# Editing a minibinder against a bacterial YdhG-like protein

The target was a YdhG-like domain-containing protein from Bacteria.

Target sequence: MAKAPKSPAAKPALLSGGNPQIAKGEGDAPVQAYIAAMPGWKSDVGRRLDALIASAVPGVRKAVKWNSPFYGVEDRNWFLSFHCFTKHIKVAFFRGALLHPLPPGGSKQKDVRYLDIHEDAPFDEAQIADWVKQASQLPGERL

Starting minibinder sequence: SAMEILEEIENIIQEIINALKLLREEVRKVRSKGSPSEEDIKKLVFAGKYIISNIDTLIDEIEDLLRELAQ

All structures and effects on binding described here came from computational prediction, and none was measured in a laboratory.

## Trial 1: I12V

The calculation strongly favored I12V, and the edit was carried forward. Ile12, in the binder's first helix, had rested against the target's Phe85, and the smaller valine kept that contact. Elsewhere, binder Asn18 gained packing with target Leu15 and a hydrogen bond to Gln21, while binder Ser53 lost its hydrogen bonds to target Gln109 and Tyr114. Trimming the side chain may have let the helix settle differently, though the local contact did not explain so large a gain.

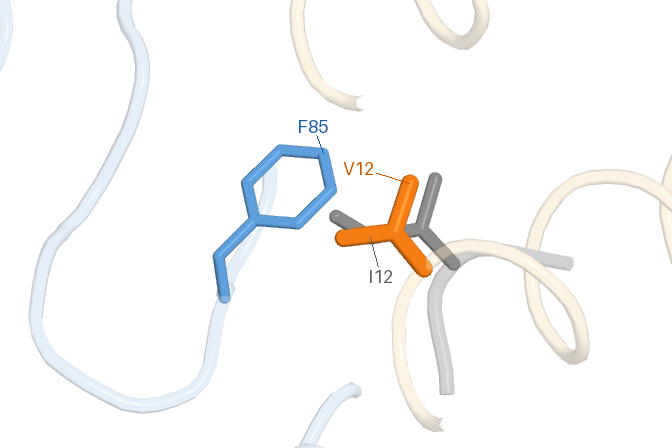
I12V beside target Phe85, with the old side chain in gray, the new one in orange and the target in blue. In every panel, a dashed line is a polar contact in that particular model; some don't hold up in repeat predictions, and the text doesn't count them.

## Trial 2: T57D and R67E

With T57D and R67E, the modelled interface deteriorated sharply, and both were discarded. In the second helix, Asp57 preserved threonine's packing against target Phe85 and Lys90 and formed a salt bridge with the lysine, but binder Asp60 lost its own bridge to it. Binder position 67 had no lasting target contact either way, making T57D the likelier cause, although this trial could not separate the two.

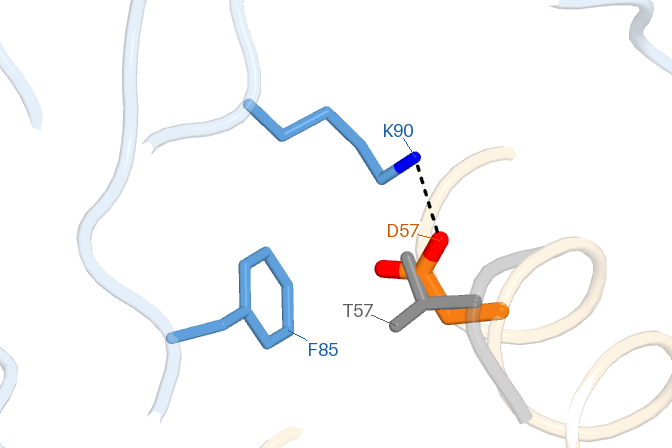
T57D with target Phe85 and Lys90.

## Trial 3: N11S

N11S was expected to give a weaker binder and was not kept. Asn11, in the first helix, had hydrogen-bonded to target Ser16 and Thr86 and lain against Ser16 and Gly17. Serine only grazed these residues, probably because its shorter side chain could not span the same gap.

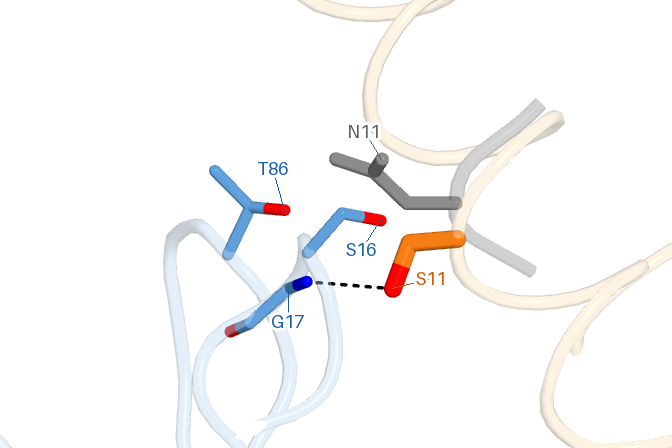
N11S among target Ser16, Gly17 and Thr86.

## Trial 4: K42Y, K43E and T57D

Combining K42Y, K43E and T57D made the design far less likely to bind, by the model, and none was retained. With these second-helix edits, the binder docked in a different way. Lys42 had been near target Arg142, whereas Tyr42 lay against His83, Phe85, Lys90 and Tyr114. Binder position 43 moved from target Leu143 to Tyr114, and Asp57 merely brushed target Arg142. The new contacts belonged to a rearranged complex and said little about any single edit.

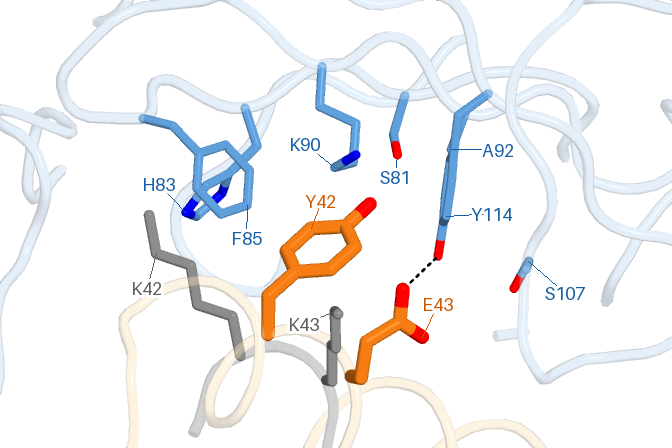
K42Y and K43E near target His83, Phe85, Lys90 and Tyr114, with the old binder laid onto the new pose.

## Trial 5: T57D

On its own, T57D was strongly disfavored by the calculation and was dropped. Binder Asp57 again paired with target Lys90 while binder Asp60 lost that partner, and the binder's Ser53 and Asp56 stopped packing against target Tyr114. The added carboxylate may simply have competed for an occupied lysine while bringing charge next to the target's nonpolar Phe85. A new salt bridge need not be a net gain.

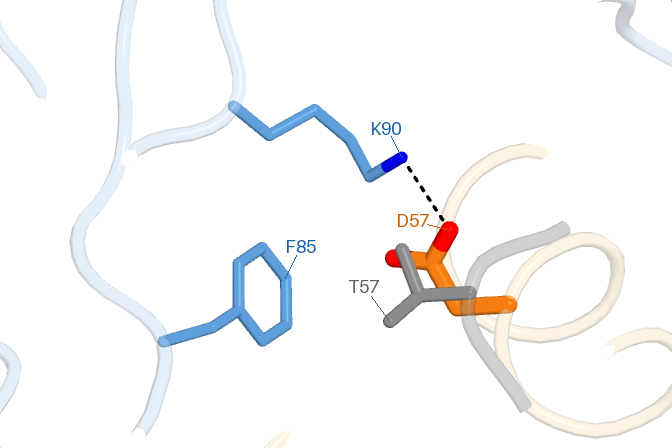
T57D alongside target Phe85 and Lys90.

## Trial 6: I52L

I52L left the modelled interface essentially unchanged in quality, so isoleucine stayed. Both isomers packed from the second helix against target Gln109, suggesting that this contact was insensitive to where the side chain branched.

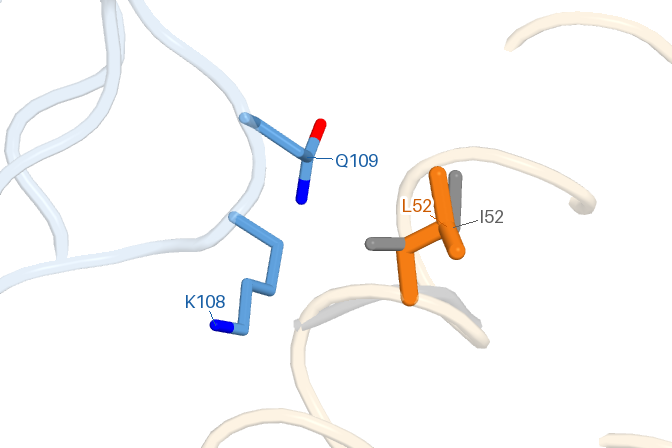
I52L next to target Lys108 and Gln109.

## Trial 7: D60E

The calculation was largely indifferent to D60E, which was not adopted. At this second-helix position, either acid formed a salt bridge with target Lys90 and sat near the negatively charged target Asp116. The extra methylene left both the attraction and the likely repulsion in place.

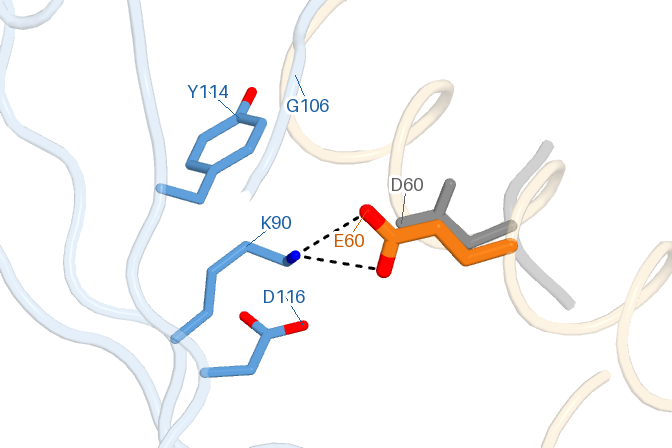
D60E near target Lys90, Tyr114 and Asp116.

## Trial 8: S53A and D56E

A much weaker binder was expected from S53A with D56E, and the pair was set aside. In the second helix, Ser53 had packed against target Tyr114, which alanine scarcely reached. Glu56 retained aspartate's hydrogen bonds to target Ser107, Tyr114 and the Lys108 backbone, but also lost packing with Tyr114. A looser fit around that ring may have outweighed a new salt bridge between binder Glu39 and target Arg76, though each edit's share was unresolved.

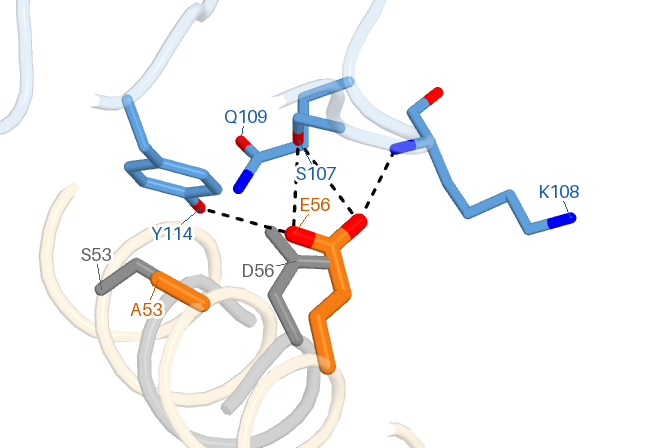
D56E and S53A with target Ser107, Lys108, Gln109 and Tyr114.

## Trial 9: N18T and A19Y

N18T and A19Y together were heavily disfavored by the calculation, leaving the best design so far unchanged. In the first helix, Thr18 lost asparagine's hydrogen bond to target Gln21 and most of its contact with Leu15. Where Ala19 had hardly met target Trp66, tyrosine packed against Trp66 and His83 and hydrogen-bonded to both, reaching the former through its backbone. These gains did not explain the outcome; the loss of Asn18 or the cost of accommodating a large ring may have dominated.

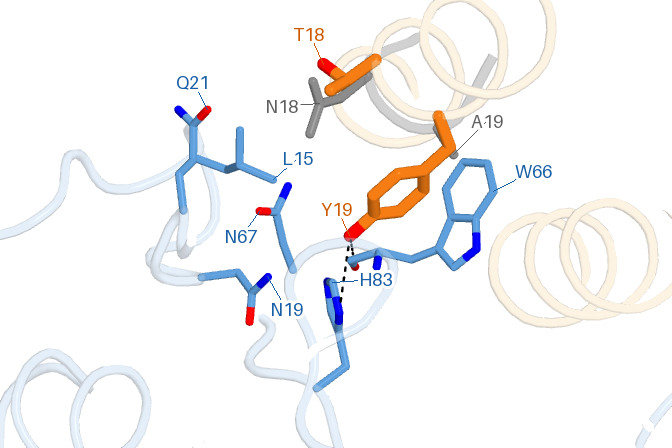
A19Y and N18T facing target Leu15, Gln21, Trp66 and His83.

## Trial 10: K49T

By the model, K49T made binding far less likely, and lysine was retained. Threonine kept this second-helix position's backbone hydrogen bond to target Gln109 and added packing with Phe94. Binder Glu39 gained a salt bridge to target Arg76, while binder Asn18 lost its bond to target Gln21. These changes offered no clear explanation, although lysine's positive charge may have suited the nearby target Glu141, its partner in the starting design.

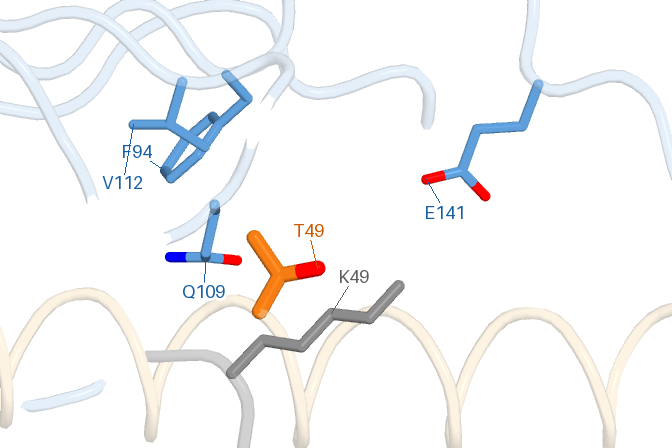
K49T among target Phe94, Gln109 and Glu141.

## Trial 11: A47M and T57M

The modelled interface deteriorated greatly with A47M and T57M, and neither was kept. In the second helix, Ala47 had fitted against target Trp66, and Thr57 against target Phe85 and Lys90. The edited binder could not be placed reliably, so its contacts were unknown. Crowding by one or both of the longer methionines was a plausible cause.

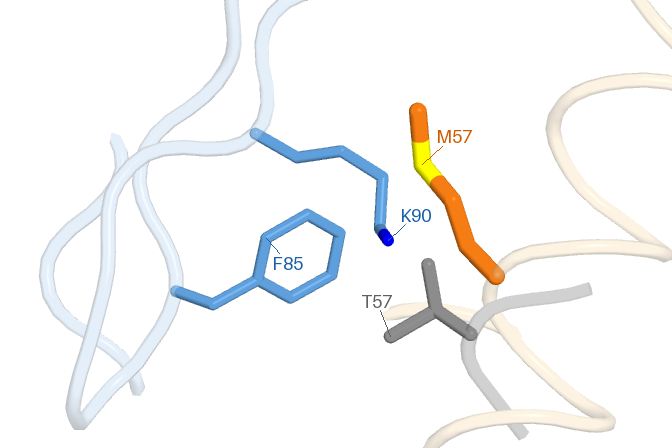
T57M with target Phe85 and Lys90.

## Trial 12: D56E

D56E alone was expected to yield a much weaker binder and was rejected. Glutamate again kept the hydrogen bonds to target Ser107, Lys108 and Tyr114 but gave up packing with Tyr114. Binder Ser53 exchanged its packing on that ring for hydrogen bonds to it and Gln109, and binder Asp60 lost its bridge to target Lys90. With charge conserved, the extra length appeared to be the problem.

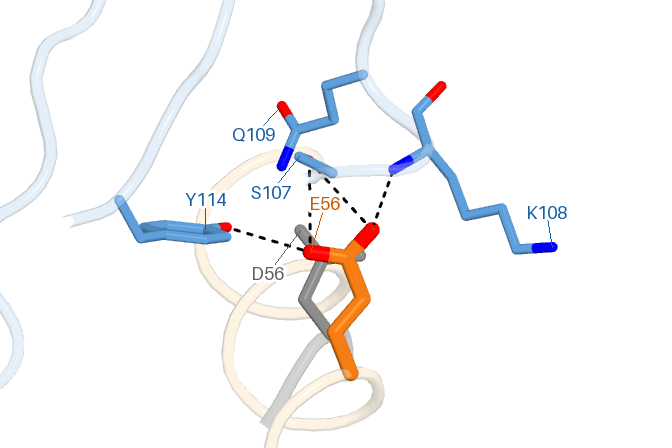
D56E beside target Ser107, Lys108, Gln109 and Tyr114.

## Trial 13: K42Y and Y50F

With K42Y and Y50F, the modelled interface improved greatly, and both joined I12V in the best design so far. Tyr42 packed against target Arg142, replacing a close approach of positive charges, and binder Glu38 gained a salt bridge to the same arginine. Further along the second helix, Phe50 stayed against target Trp66 but lacked the hydroxyl that had bonded to Ser68. Relief of repulsion at Arg142 was an appealing explanation, but neither edit was tried alone.

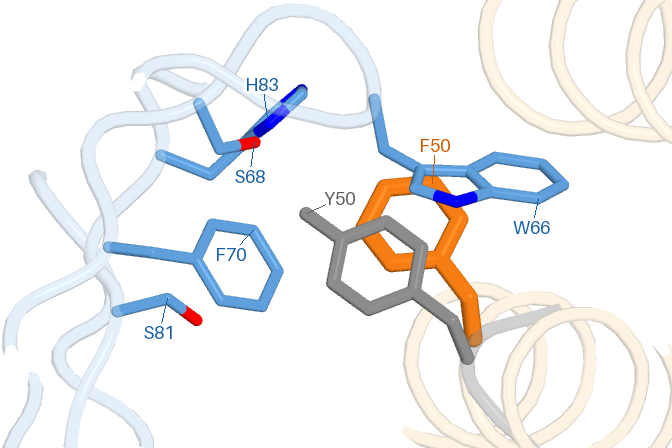
Y50F among target Trp66, Ser68, Phe70, Ser81 and His83.

## Trial 14: E15D

The calculation strongly disfavored E15D, so glutamate remained. From the binder's first helix, Glu15 had lain against target Leu15, His83 and Phe85 and hydrogen-bonded to His83. Aspartate kept only the leucine contact, apparently being too short to reach the others. Binder Glu8 also traded its salt bridge with target Lys87 for hydrogen bonds to Thr86.

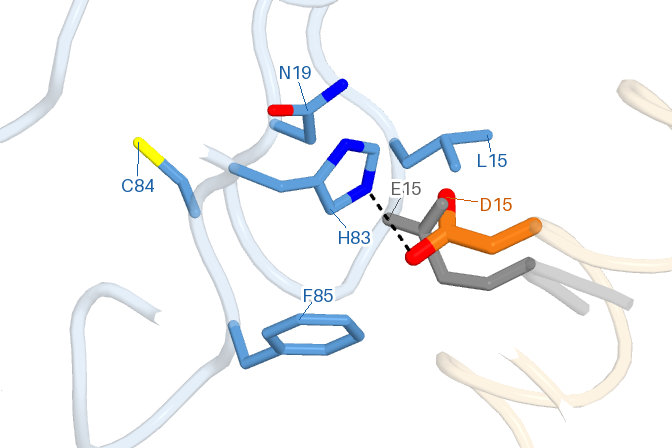
E15D near target Leu15, His83 and Phe85.

## Trial 15: D56Q

D56Q left the design much less likely to bind, by the model, and was discarded. Gln56 packed against target Lys108 and still bonded to its backbone, but lost aspartate's contacts with Ser107 and Tyr114. The bridge from binder Asp60 to target Lys90 also disappeared. Since glutamate had fared poorly too, this site seemed to prefer aspartate's short reach to a longer side chain, charged or neutral.

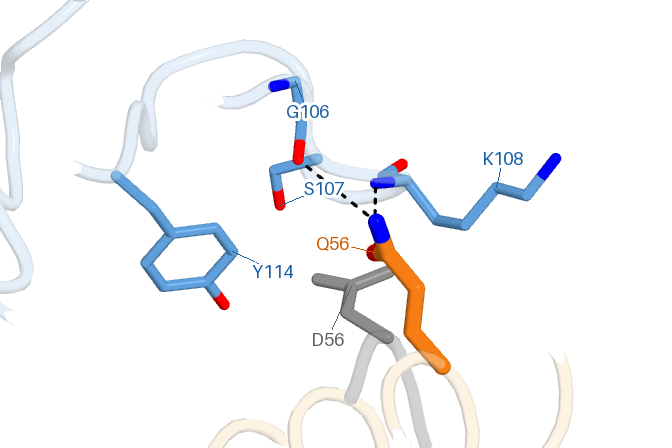
D56Q with target Ser107, Lys108 and Tyr114.

## Trial 16: Q14E, F50Y and L58Y

Q14E, F50Y and L58Y together were expected to make a stronger binder, and all were carried forward. The binder shifted on the target. In the first helix, Glu14 gave up glutamine's contacts with target Leu15 and Ser16. In the second, the restored Tyr50 nestled among target Trp66, Phe70 and Phe94 and hydrogen-bonded to Ser68 and Ser81. Tyr58 bonded to target His83 and packed against Phe85, where leucine had made no lasting contact.

Binder Glu15 now bonded to the backbone of target Asn19, and binder Glu26 to target Trp66, while the binder's Glu4 and Glu8 lost their bridges to target Lys87. Tyrosine's ring and hydroxyl plausibly suited these mixed aromatic and polar surfaces, but the gain could be assigned only to the whole set.

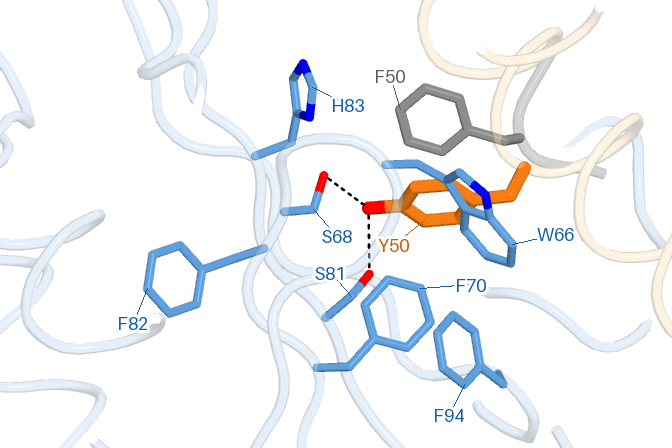
F50Y surrounded by target Trp66, Ser68, Phe70, Ser81 and Phe94.

## Trial 17: E15F

By the model, E15F left binding about as likely as before, and it was not adopted. Binder Glu15 had hydrogen-bonded to target Gln21 and the Asn19 backbone. Phenylalanine instead lay against target Gly18 and Asn19, while binder Asn18 picked up a bond to Gln21, perhaps compensating. The contrast with E15D may have reflected the shifted pose, in which Glu15 no longer engaged target His83.

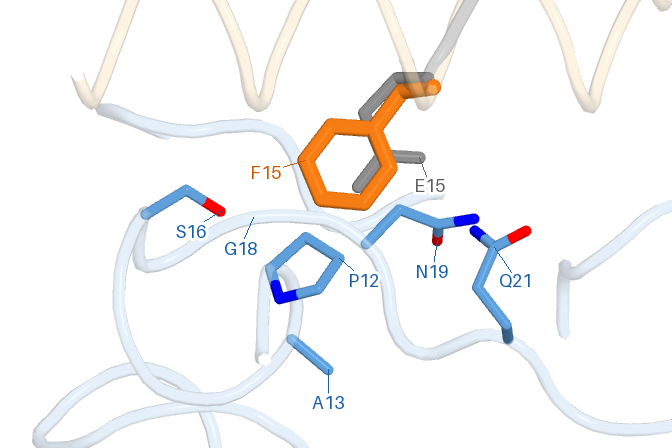
E15F beside target Gly18, Asn19 and Gln21.

## Trial 18: K29Q and F46K

K29Q with F46K was neither favored nor disfavored by the calculation, and the best design so far stood. Gln29, in the first helix, removed a positive charge near target Lys24 and made no persistent contact. In the second helix, Lys46 surrendered phenylalanine's packing with target Trp66, Phe70, Phe94 and Leu143 but formed a salt bridge with Glu141. Better charge matching may have offset the lost hydrophobic contact.

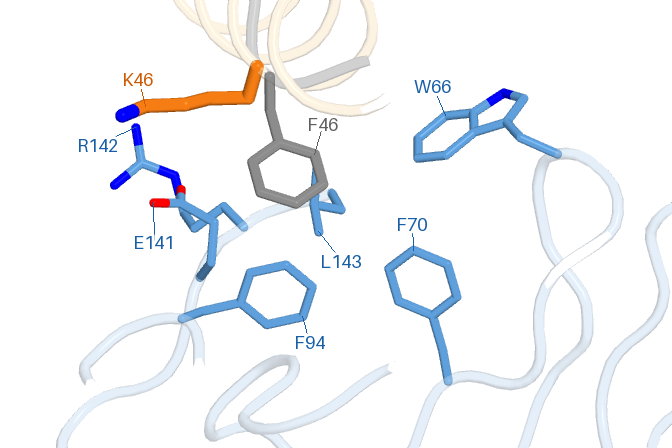
F46K among target Trp66, Phe70, Phe94, Glu141 and Leu143.

## Trial 19: K29A, A47G and S53Q

With K29A, A47G and S53Q, the modelled interface deteriorated, and the edits were dropped. Ala29 removed the like charge near target Lys24, and Gln53 hydrogen-bonded to target Tyr114, which serine had only skimmed. Gly47, however, lost most of alanine's contact with target Trp66, and that ring also lost a hydrogen bond from binder Glu26 and packing from binder Phe46. Glycine may have left a gap or loosened the helix, though its effect was not isolated.

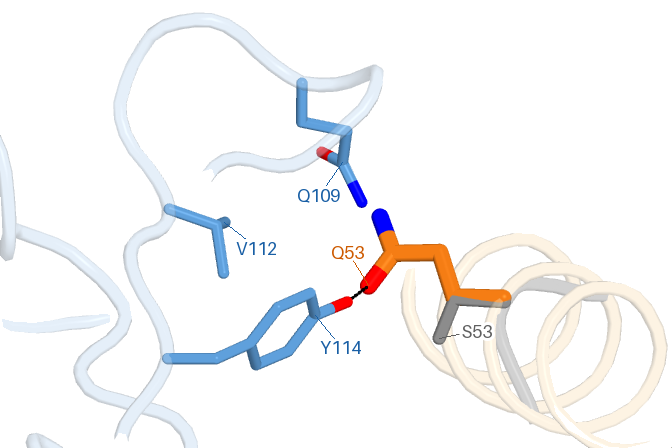
S53Q near target Gln109, Val112 and Tyr114.

## The resulting design: I12V, Q14E, K42Y and L58Y

The best design overall came from trial 16, with position 50 back to its original tyrosine. The calculation strongly favored it over the start, and its interface was predicted with confidence.

Final sequence: SAMEILEEIENVIEEIINALKLLREEVRKVRSKGSPSEEDIYKLVFAGKYIISNIDTYIDEIEDLLRELAQ

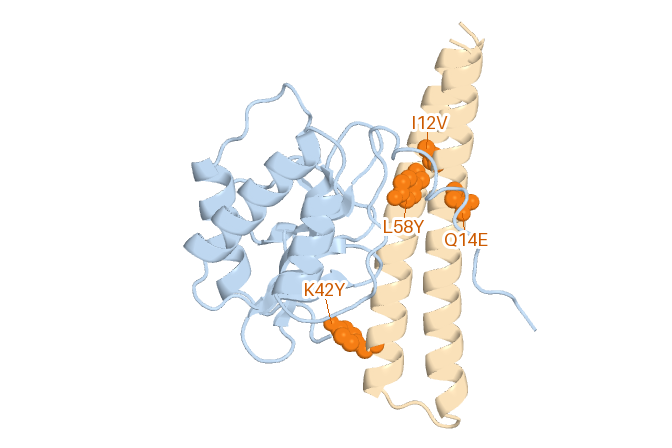
The whole final complex, with the target in pale blue, the binder in pale orange and side chains that differ from the start as orange spheres.

## What the predictions favored for this target

The favored binder surrounded target Trp66 with Leu22, Phe46, Ala47, Tyr50 and Ile51, and hydrogen-bonded to it through Glu26. Its second helix carried most of the interface. Tyrosines combined packing with hydrogen bonding: Tyr42 at target Glu141 and Arg142, Tyr50 at target Ser68, Ser81 and the surrounding aromatic rings, and Tyr58 at target His83 and Phe85. Support for these three came only from combined edits, and phenylalanine at position 50 also appeared in a favored design. The binder's Asn54, Thr57 and Glu61 completed the cover over target Phe85.

Before the pose shifted, single edits favored valine over isoleucine at binder position 12, the reach of asparagine at 11 and glutamate at 15, lysine at 49, a short acid at 56 and neutral threonine at 57. The predictions tolerated conservative swaps at 52 and 60 and, after the shift, phenylalanine at 15, or lysine at 46 together with K29Q. They argued against lengthening Asp56, adding an acid at 57 beside an already paired target Lys90 and, less certainly, replacing Ala47 with a bulkier or smaller residue against target Trp66.